Researcher: The target is a PiggyBac transposable element-derived protein domain-containing protein from Bacillales.

Target sequence: MNTIPQSIIQSKYLMGTLNLFLKHHKLRRYCSNQYIDVVNETINVSALKRISRPWSKSEKFMLALALHLYNESNKVNLSDMDCLDDVNKRLAFEAIHLRFQ

Starting nanobody, numbered sequentially rather than by an antibody scheme: QVQLQESGGGLVQPGGSLRLSCSASGSLDSLDIVGWYRQALGKQRELVANIIGDGLTKYIDSVKGRFTISRDNAKNMVYLQMNSLKPEDTAVYFCNAGRFRLPWDSGKYDYWGQGTQVTVSS

Structure prediction before any mutation:
């Protein structure tokens, strides 16, 4: 009787991306309805790419990963994970896992 | 562990308003999604509204514009403001909180309150 579907985010494409936006120190600033529409499952990619222009290499990678997991046309180079500290490396693996589990 | 307790339900006339509250024992900060579900007699439990993080909200179409979900992490509270209530809103309302499931985490992912009855009747 108390079995409730975890249906809030039904698309596996968005689960890993949202985890990054919830938990990454820079991305969390953009975890809002202005950039993410969880009803229509869309992300304002062009706005986020424009905002991220002055970001660090690590921060740009984490955004690129979030967008890649959401939309496969946004490519990432996995060797760029070498620039991540331990916290962000863990977040990256968590997001990938949530997407492909 | 998080324990959730709802309050604020009751009997109200059509067009009226109620504010549901959900208090949490334990930190809501560690949970990814909080929200409200409802179950009418003889029906399946259905989503009403969720809030993801601090401000990503989702509402079912039938309550959009009438209901507002909010959270106050400092007080460990989740709220549902229900305006322009209709008889079809009659149900037991449940507070829910949860986290995205990761296979190496052994903790509980999904927490529910006991429910509070909302009855909209003339």
């Amino acid at each position: 009787m108390n079995t409730i579907p975890q249906s809030i985010i039904q698309s596996k494409y968005l689960m890993g991306t949202l985890n990054l936006f919830l938990k990454h120190h820079k991305l969390r600033r953009y975890c809002s309805n202005q950039y993410i529409d969880v009803v229509n499952e869309t992300i304002n990619v062009s706005a986020l790419k424009r905002i991220s222009r002055p970001w660090s290499k690590s921060e740009k990678f984490m955004l690129a990963l979030a967008l890649h997991l959401y939309n496969e046309s946004n490519k990432v180079n996995l060797s760029d994970m070498d620039c991540l500290d331990d916290v962000n490396k863990r977040l990256a693996f968590e997001a990938i896992h949530l997407r492909f589990q | 562990q998080v324990q959730l307790q709802e309050s604020g339900g009751g009997l109200v006339q059509p067009g009226g308003s109620l504010r549901l509250s959900c208090s949490a024992s334990g930190s809501l900060d560690s949970l990814d999604i909080v929200g409200w579900y409802r179950q009418a007699l003889g029906k399946q439990r259905e989503l009403v509204a969720n809030i993801i993080g601090d401000g990503l909200t989702k509402y079912i179409d039938s309550v959009k514009g009438r209901f507002t979900i909010s959270r106050d992490n400092a007080k460990n509270m989740v709220y549902l403001q229900m305006n322009s209530l209709k008889p079809e809103d009659t149900a037991v309302y449940f507070c829910n909180a949860g986290r995205f499931r990761l296979p190496w985490d052994s903790g509980k992912y999904d927490y529910w309150g006991q429910g509070t009855q909302v009855t909209v009747s003339s």

Modeller: All structures and binding effects here are predictions rather than measurements, and they may be mistaken.

Researcher: The binder's L56, in CDR2, lies against target C31, S32, N33, I36 and V38. What's the binding outcome of L56→F?

Modeller: A predicted reduction, so the starting design stays. The ring reaches target L18 and L22, but both it and binder T57 lose touch with target N33. Losing T57's hydrogen bond may outweigh the added hydrophobic contact.

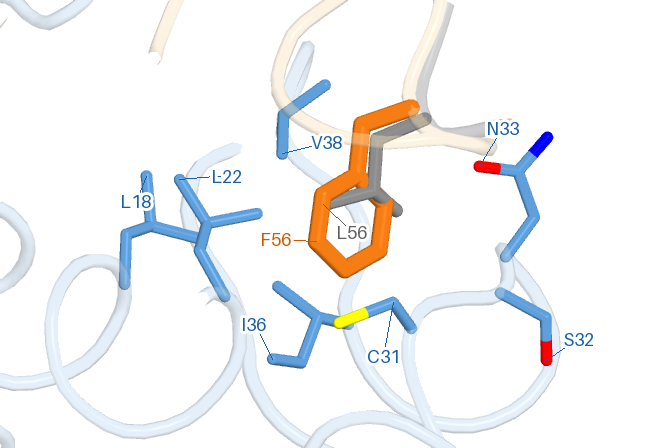
L56→F near target L18, L22 and C31 to N33, with the old side chain gray, the new one orange and target residues blue. Dashes in these pictures mark polar contacts in a single prediction; the discussion ignores those that don't recur across predictions.

Researcher: Binder G55, next door, only grazes target N33. Will the target be bound less tightly after G55→V?

Modeller: No, more tightly, the model predicts, making this the running best. Valine rests on target S32 and its backbone hydrogen-bonds to N33. That seems to more than repay the loss of binder T57's bond to N33.

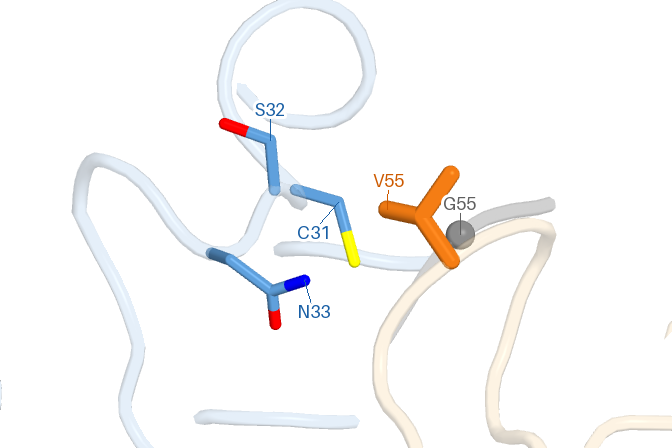
G55→V beside target C31, S32 and N33.

Researcher: Binder N96, at the base of CDR3, has no consistent partner on the target. True or false: relative to the running best, N96→G would favor binding.

Modeller: False; it is predicted to disfavor binding strongly, and no reliable pose emerges. Contacts don't explain this, though glycine might loosen the loop's foundation.

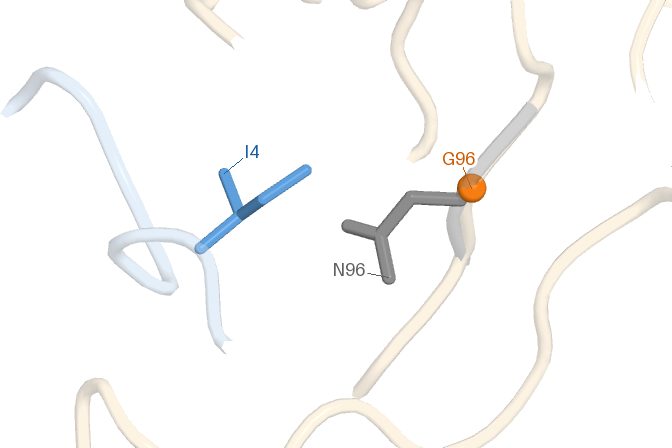
N96→G with target I4.

Researcher: Binder D110, in CDR3, touches target I4. What does D110→E do to binding?

Modeller: No meaningful shift is predicted, so it isn't kept. The longer side chain also reaches target T3 and hydrogen-bonds to the backbone of I4, but a bond near a chain end may be worth little.

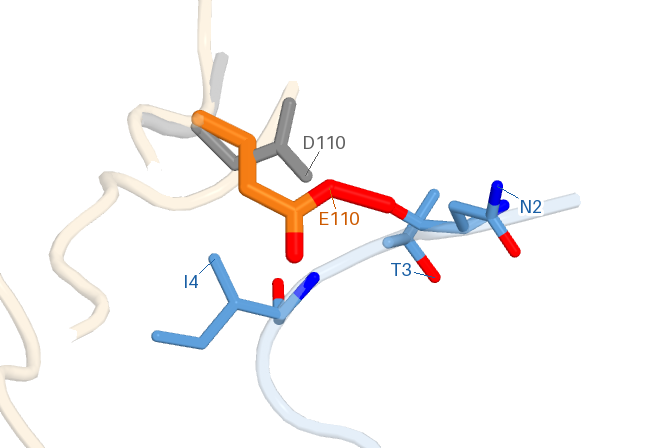
D110→E alongside target N2, T3 and I4.

Researcher: Binder F100, in CDR3, nestles among target L18, N19, L22 and L98. Does F100→Y loosen binding?

Modeller: Yes, greatly, by prediction, and the candidate has no dependable pose. Tyrosine adds only a hydroxyl, which this leucine-rich patch probably cannot accommodate or satisfy with a hydrogen bond.

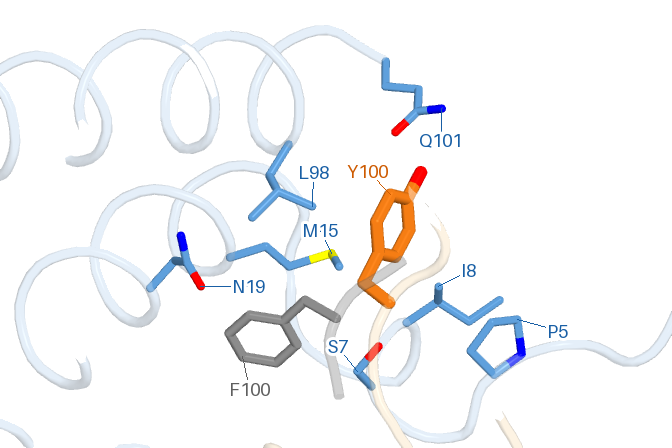
F100→Y amid target residues including M15, N19 and L98.

Researcher: Binder K58, in CDR2, contacts target I8 and V39. True or false: K58→I would favor binding.

Modeller: True in the model, and it becomes the running best. Isoleucine meets target I8 and V38. Binder T57 takes over hydrogen bonding to target N33 from V55, and binder W112 reaches target I4. A compact hydrophobic side chain likely suits these aliphatic neighbors better than a charged one.

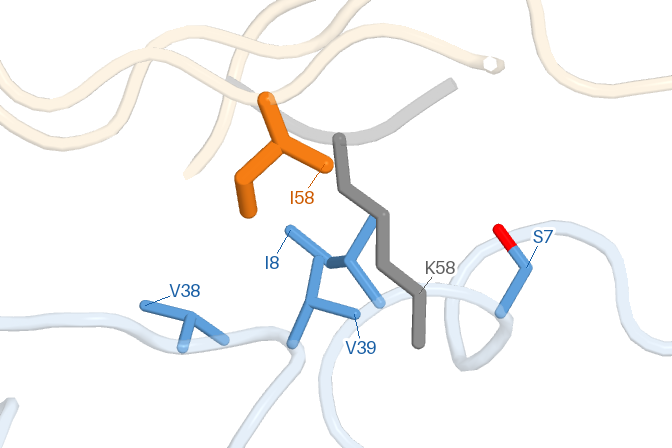
K58→I near target S7, I8, V38 and V39.

Researcher: In the binder's CDR3, P103 brushes target H97 and Q101, while D110 now touches target P5. What's the outcome of P103→S/D110→G?

Modeller: A large predicted reduction. Serine just skims target I9, and glycine has no lasting contact. Binder W104 loses target E94, and W112 loses target I4. Both mutations could make the loop floppier, but their effects can't be separated.

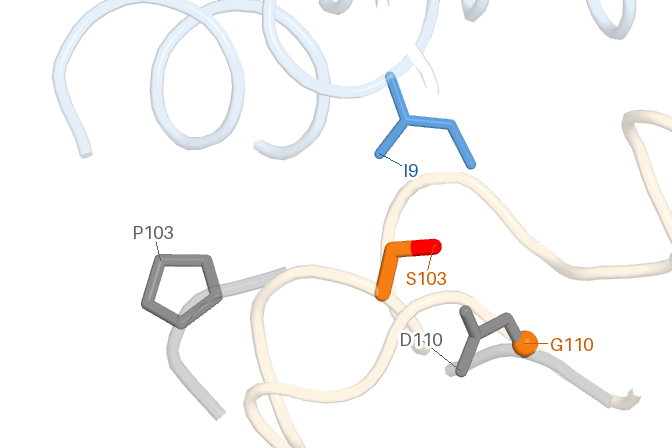
P103→S/D110→G with target I9, the old binder overlaid on the new pose.

Researcher: Binder S30, in CDR1, doesn't engage the target. Is binding less tight after S30→E?

Modeller: No, it is expected to be about equally tight, so the running best stands. Glutamate finds no partner either, and probably faces solvent. A few contacts elsewhere rearrange with little net effect.

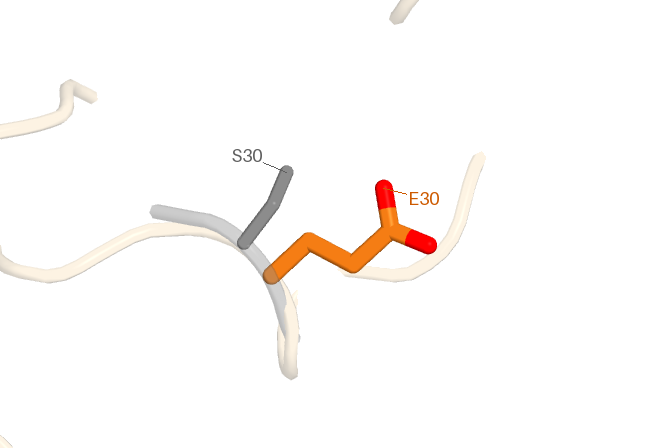
S30→E, with no target residue near enough to draw.

Researcher: Binder V34, in CDR1, makes no regular target contact, and L56 still lies against target C31, S32, N33, I36 and V38. True or false: V34→L/L56→F would favor binding.

Modeller: True, as predicted, and both pass into the running best. L34 stays off the target, while F56 keeps all of leucine's partners and adds target L18. Binder I33 and L47 gain target S7, and binder Y37 hydrogen-bonds to the backbone of target P5, though D32, V55 and T57 each give up a contact. L56→F alone hurt the starting design, so either L34 or the intervening mutations may help the ring fit. Neither mutation can take sole credit.

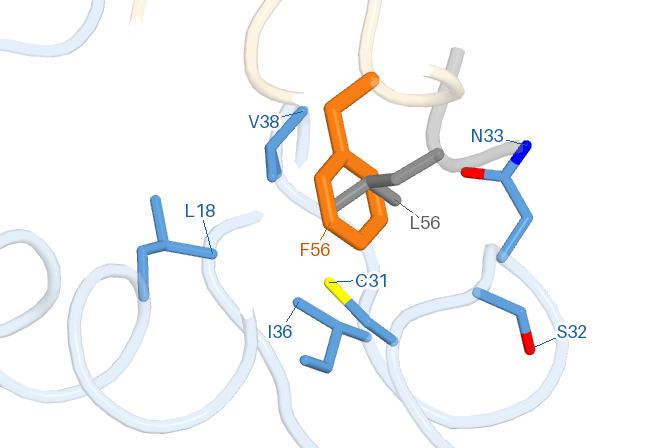
L56→F with target L18, C31, S32, N33, I36 and V38.

Researcher: Binder L102, in CDR3, leans on target E94 and L98. How does L102→K affect binding?

Modeller: The prediction is a steep reduction. Lysine forms a salt bridge with target E94, but loses L98 and comes close to the positive charge of target K23. Binder I33 and N50 also lose target Q6. Repulsion and lost hydrophobic contact probably cost more than the salt bridge returns.

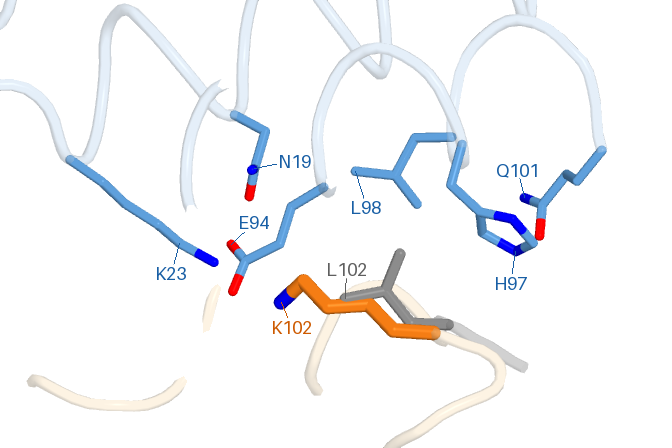
L102→K among target residues including K23, E94 and L98.

Researcher: In the binder's CDR2, N50 hydrogen-bonds to the backbone of target Q6 and I8, and I52 touches target I9. Will N50→L/I52→L weaken binding?

Modeller: Yes, sharply, according to the model. L50 touches target I8, but its side chain cannot hydrogen-bond, and L52 trades target I9 for L18 and L22. The pose moves, and binder Y37 loses target I4. The missing bonds are a plausible cause, though either mutation could be responsible.

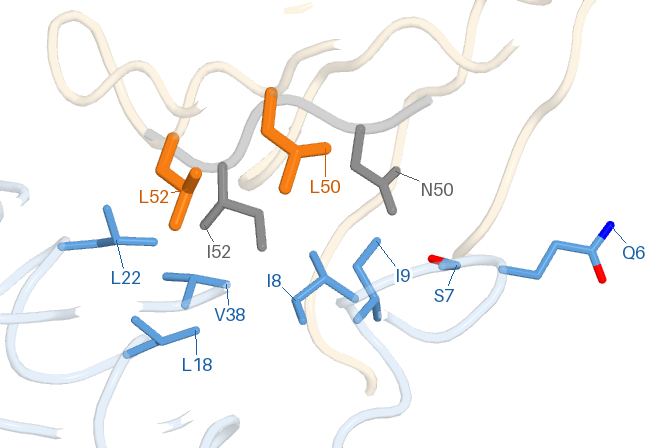
N50→L/I52→L near target Q6 to I9, L18 and L22.

Researcher: Binder I58 now sits against target I8 and I9. True or false: I58→F would favor binding.

Modeller: False; computed binding is much weaker. The ring keeps target I8 but loses I9, and the binder shifts, taking its framework residues Y37 and R45 off target I4. Size and shape seem to matter here as well as hydrophobicity.

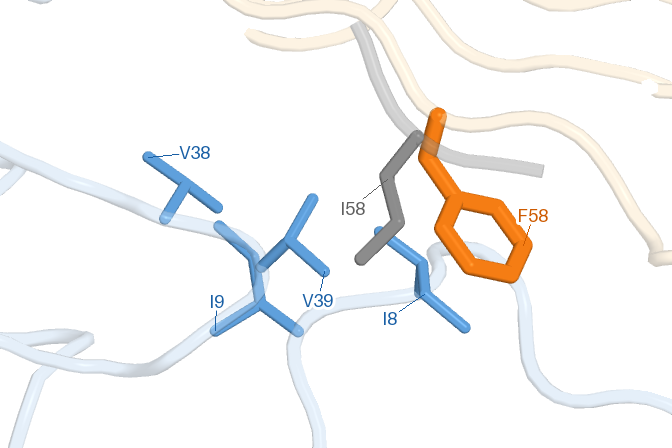
I58→F with target I8, I9, V38 and V39.

Researcher: Binder K108, in CDR3, has no stable contact with the target. What's the outcome of K108→E?

Modeller: A large reduction is predicted. Glutamate doesn't engage the target either, yet binder I33 loses target Q6 and S7, and binder Y37 swaps its hydrogen bond to target P5 for simple contact. Nothing at position 108 directly explains this; the charge reversal may disturb the loop.

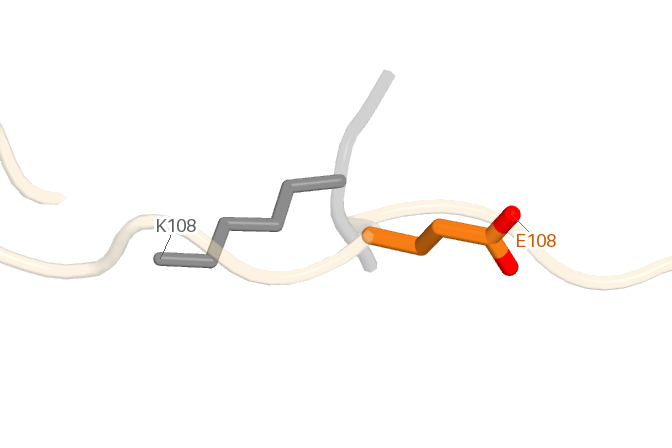
K108→E, the old binder overlaid on the new pose, with no target residue near enough to draw.

Researcher: In the binder's CDR2, G53 grazes target L22, and T57 lightly touches target V38 and V39. Is the target held less tightly after G53→P/T57→Y?

Modeller: Yes, far less tightly in the prediction. Neither new residue settles on the target, the pose changes, and binder Y37 loses target I4 and P5. Proline's constrained backbone or tyrosine's bulk, or both, may distort CDR2.

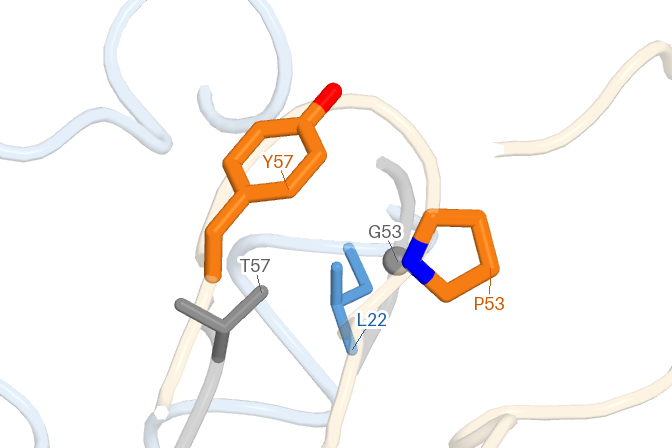
G53→P/T57→Y near target L22.

Researcher: Binder N50 bonds to the backbone of target Q6 and I8, while binder R101, in CDR3, hydrogen-bonds to target I4's backbone and, through its own backbone, to target Q6 and Q101. True or false: N50→T/R101→L would favor binding.

Modeller: False; it is expected to disfavor binding heavily. T50 merely touches target I8, and L101 skims target T3, L98 and Q101. The hydrogen bonds at both positions vanish and the binder repositions. They likely anchor the target's N-terminal stretch, though each mutation's share is unknown.

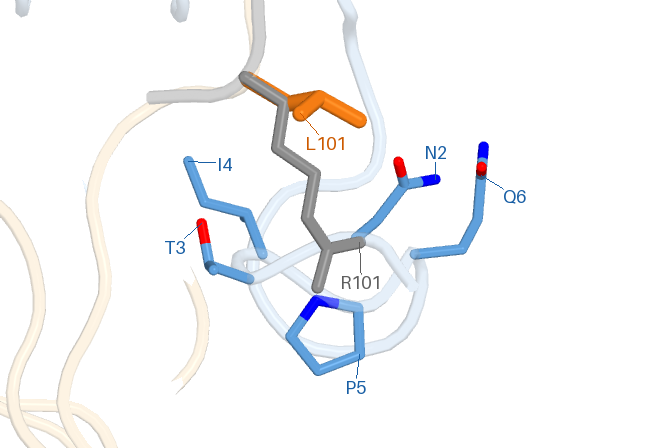
R101→L beside target N2, T3, I4, P5 and Q6.

Researcher: Binder F56 covers target L18, C31, S32, N33, I36 and V38. What's the binding outcome of F56→I?

Modeller: A large predicted reduction. Isoleucine loses target L18 and N33. Binder I52, V55 and I58 pick up contacts, but binder I33 and Y37 lose interactions with target P5 to S7. In this background, the ring's reach appears to help seat the binder.

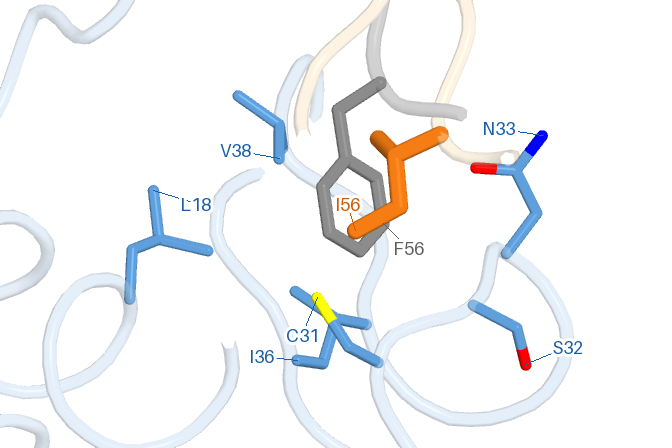
F56→I with target L18, C31, S32, N33, I36 and V38.

Researcher: Which design comes out best overall?

Modeller: The one carrying V34→L/G55→V/L56→F/K58→I. It is predicted to bind far better than the starting design, with a confidently modelled interface.

Final sequence: QVQLQESGGGLVQPGGSLRLSCSASGSLDSLDILGWYRQALGKQRELVANIIGDVFTIYIDSVKGRFTISRDNAKNMVYLQMNSLKPEDTAVYFCNAGRFRLPWDSGKYDYWGQGTQVTVSS

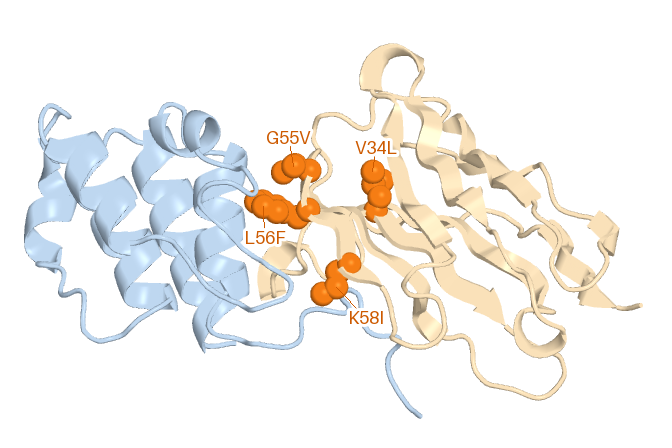
The final complex, target pale blue and binder pale orange, with side chains that differ from the start as orange spheres.

Researcher: What does this target want from a binder?

Modeller: The predictions favor a firm hold on the target's N-terminal loop, I4 to I9. Binder Y37, N50 and R101 hydrogen-bond to its backbone, while I33, L47, I52 and a compact, hydrophobic I58 lie against it. Many weaker candidates lose part of that hold.

On the target's helices, they favor binder F100 against M15, L18, L22 and L98, and L102 against L98. Binder W104 meets target E94 and H97, and D32 forms a salt bridge with target K23. Around target C31 to V38, they favor binder V55 and F56, the latter only in combination with the other retained mutations.

They disfavor a hydroxyl on binder F100, lysine at 102, phenylalanine at 58 and, in the final background, isoleucine at 56. The paired mutations that replace N50, loosen CDR3 or add proline and bulk to CDR2 also fare poorly. Glutamate is tolerated at binder positions 30 and 110, but lack of contact doesn't make a position free to change: the predictions favor keeping binder N96 and K108.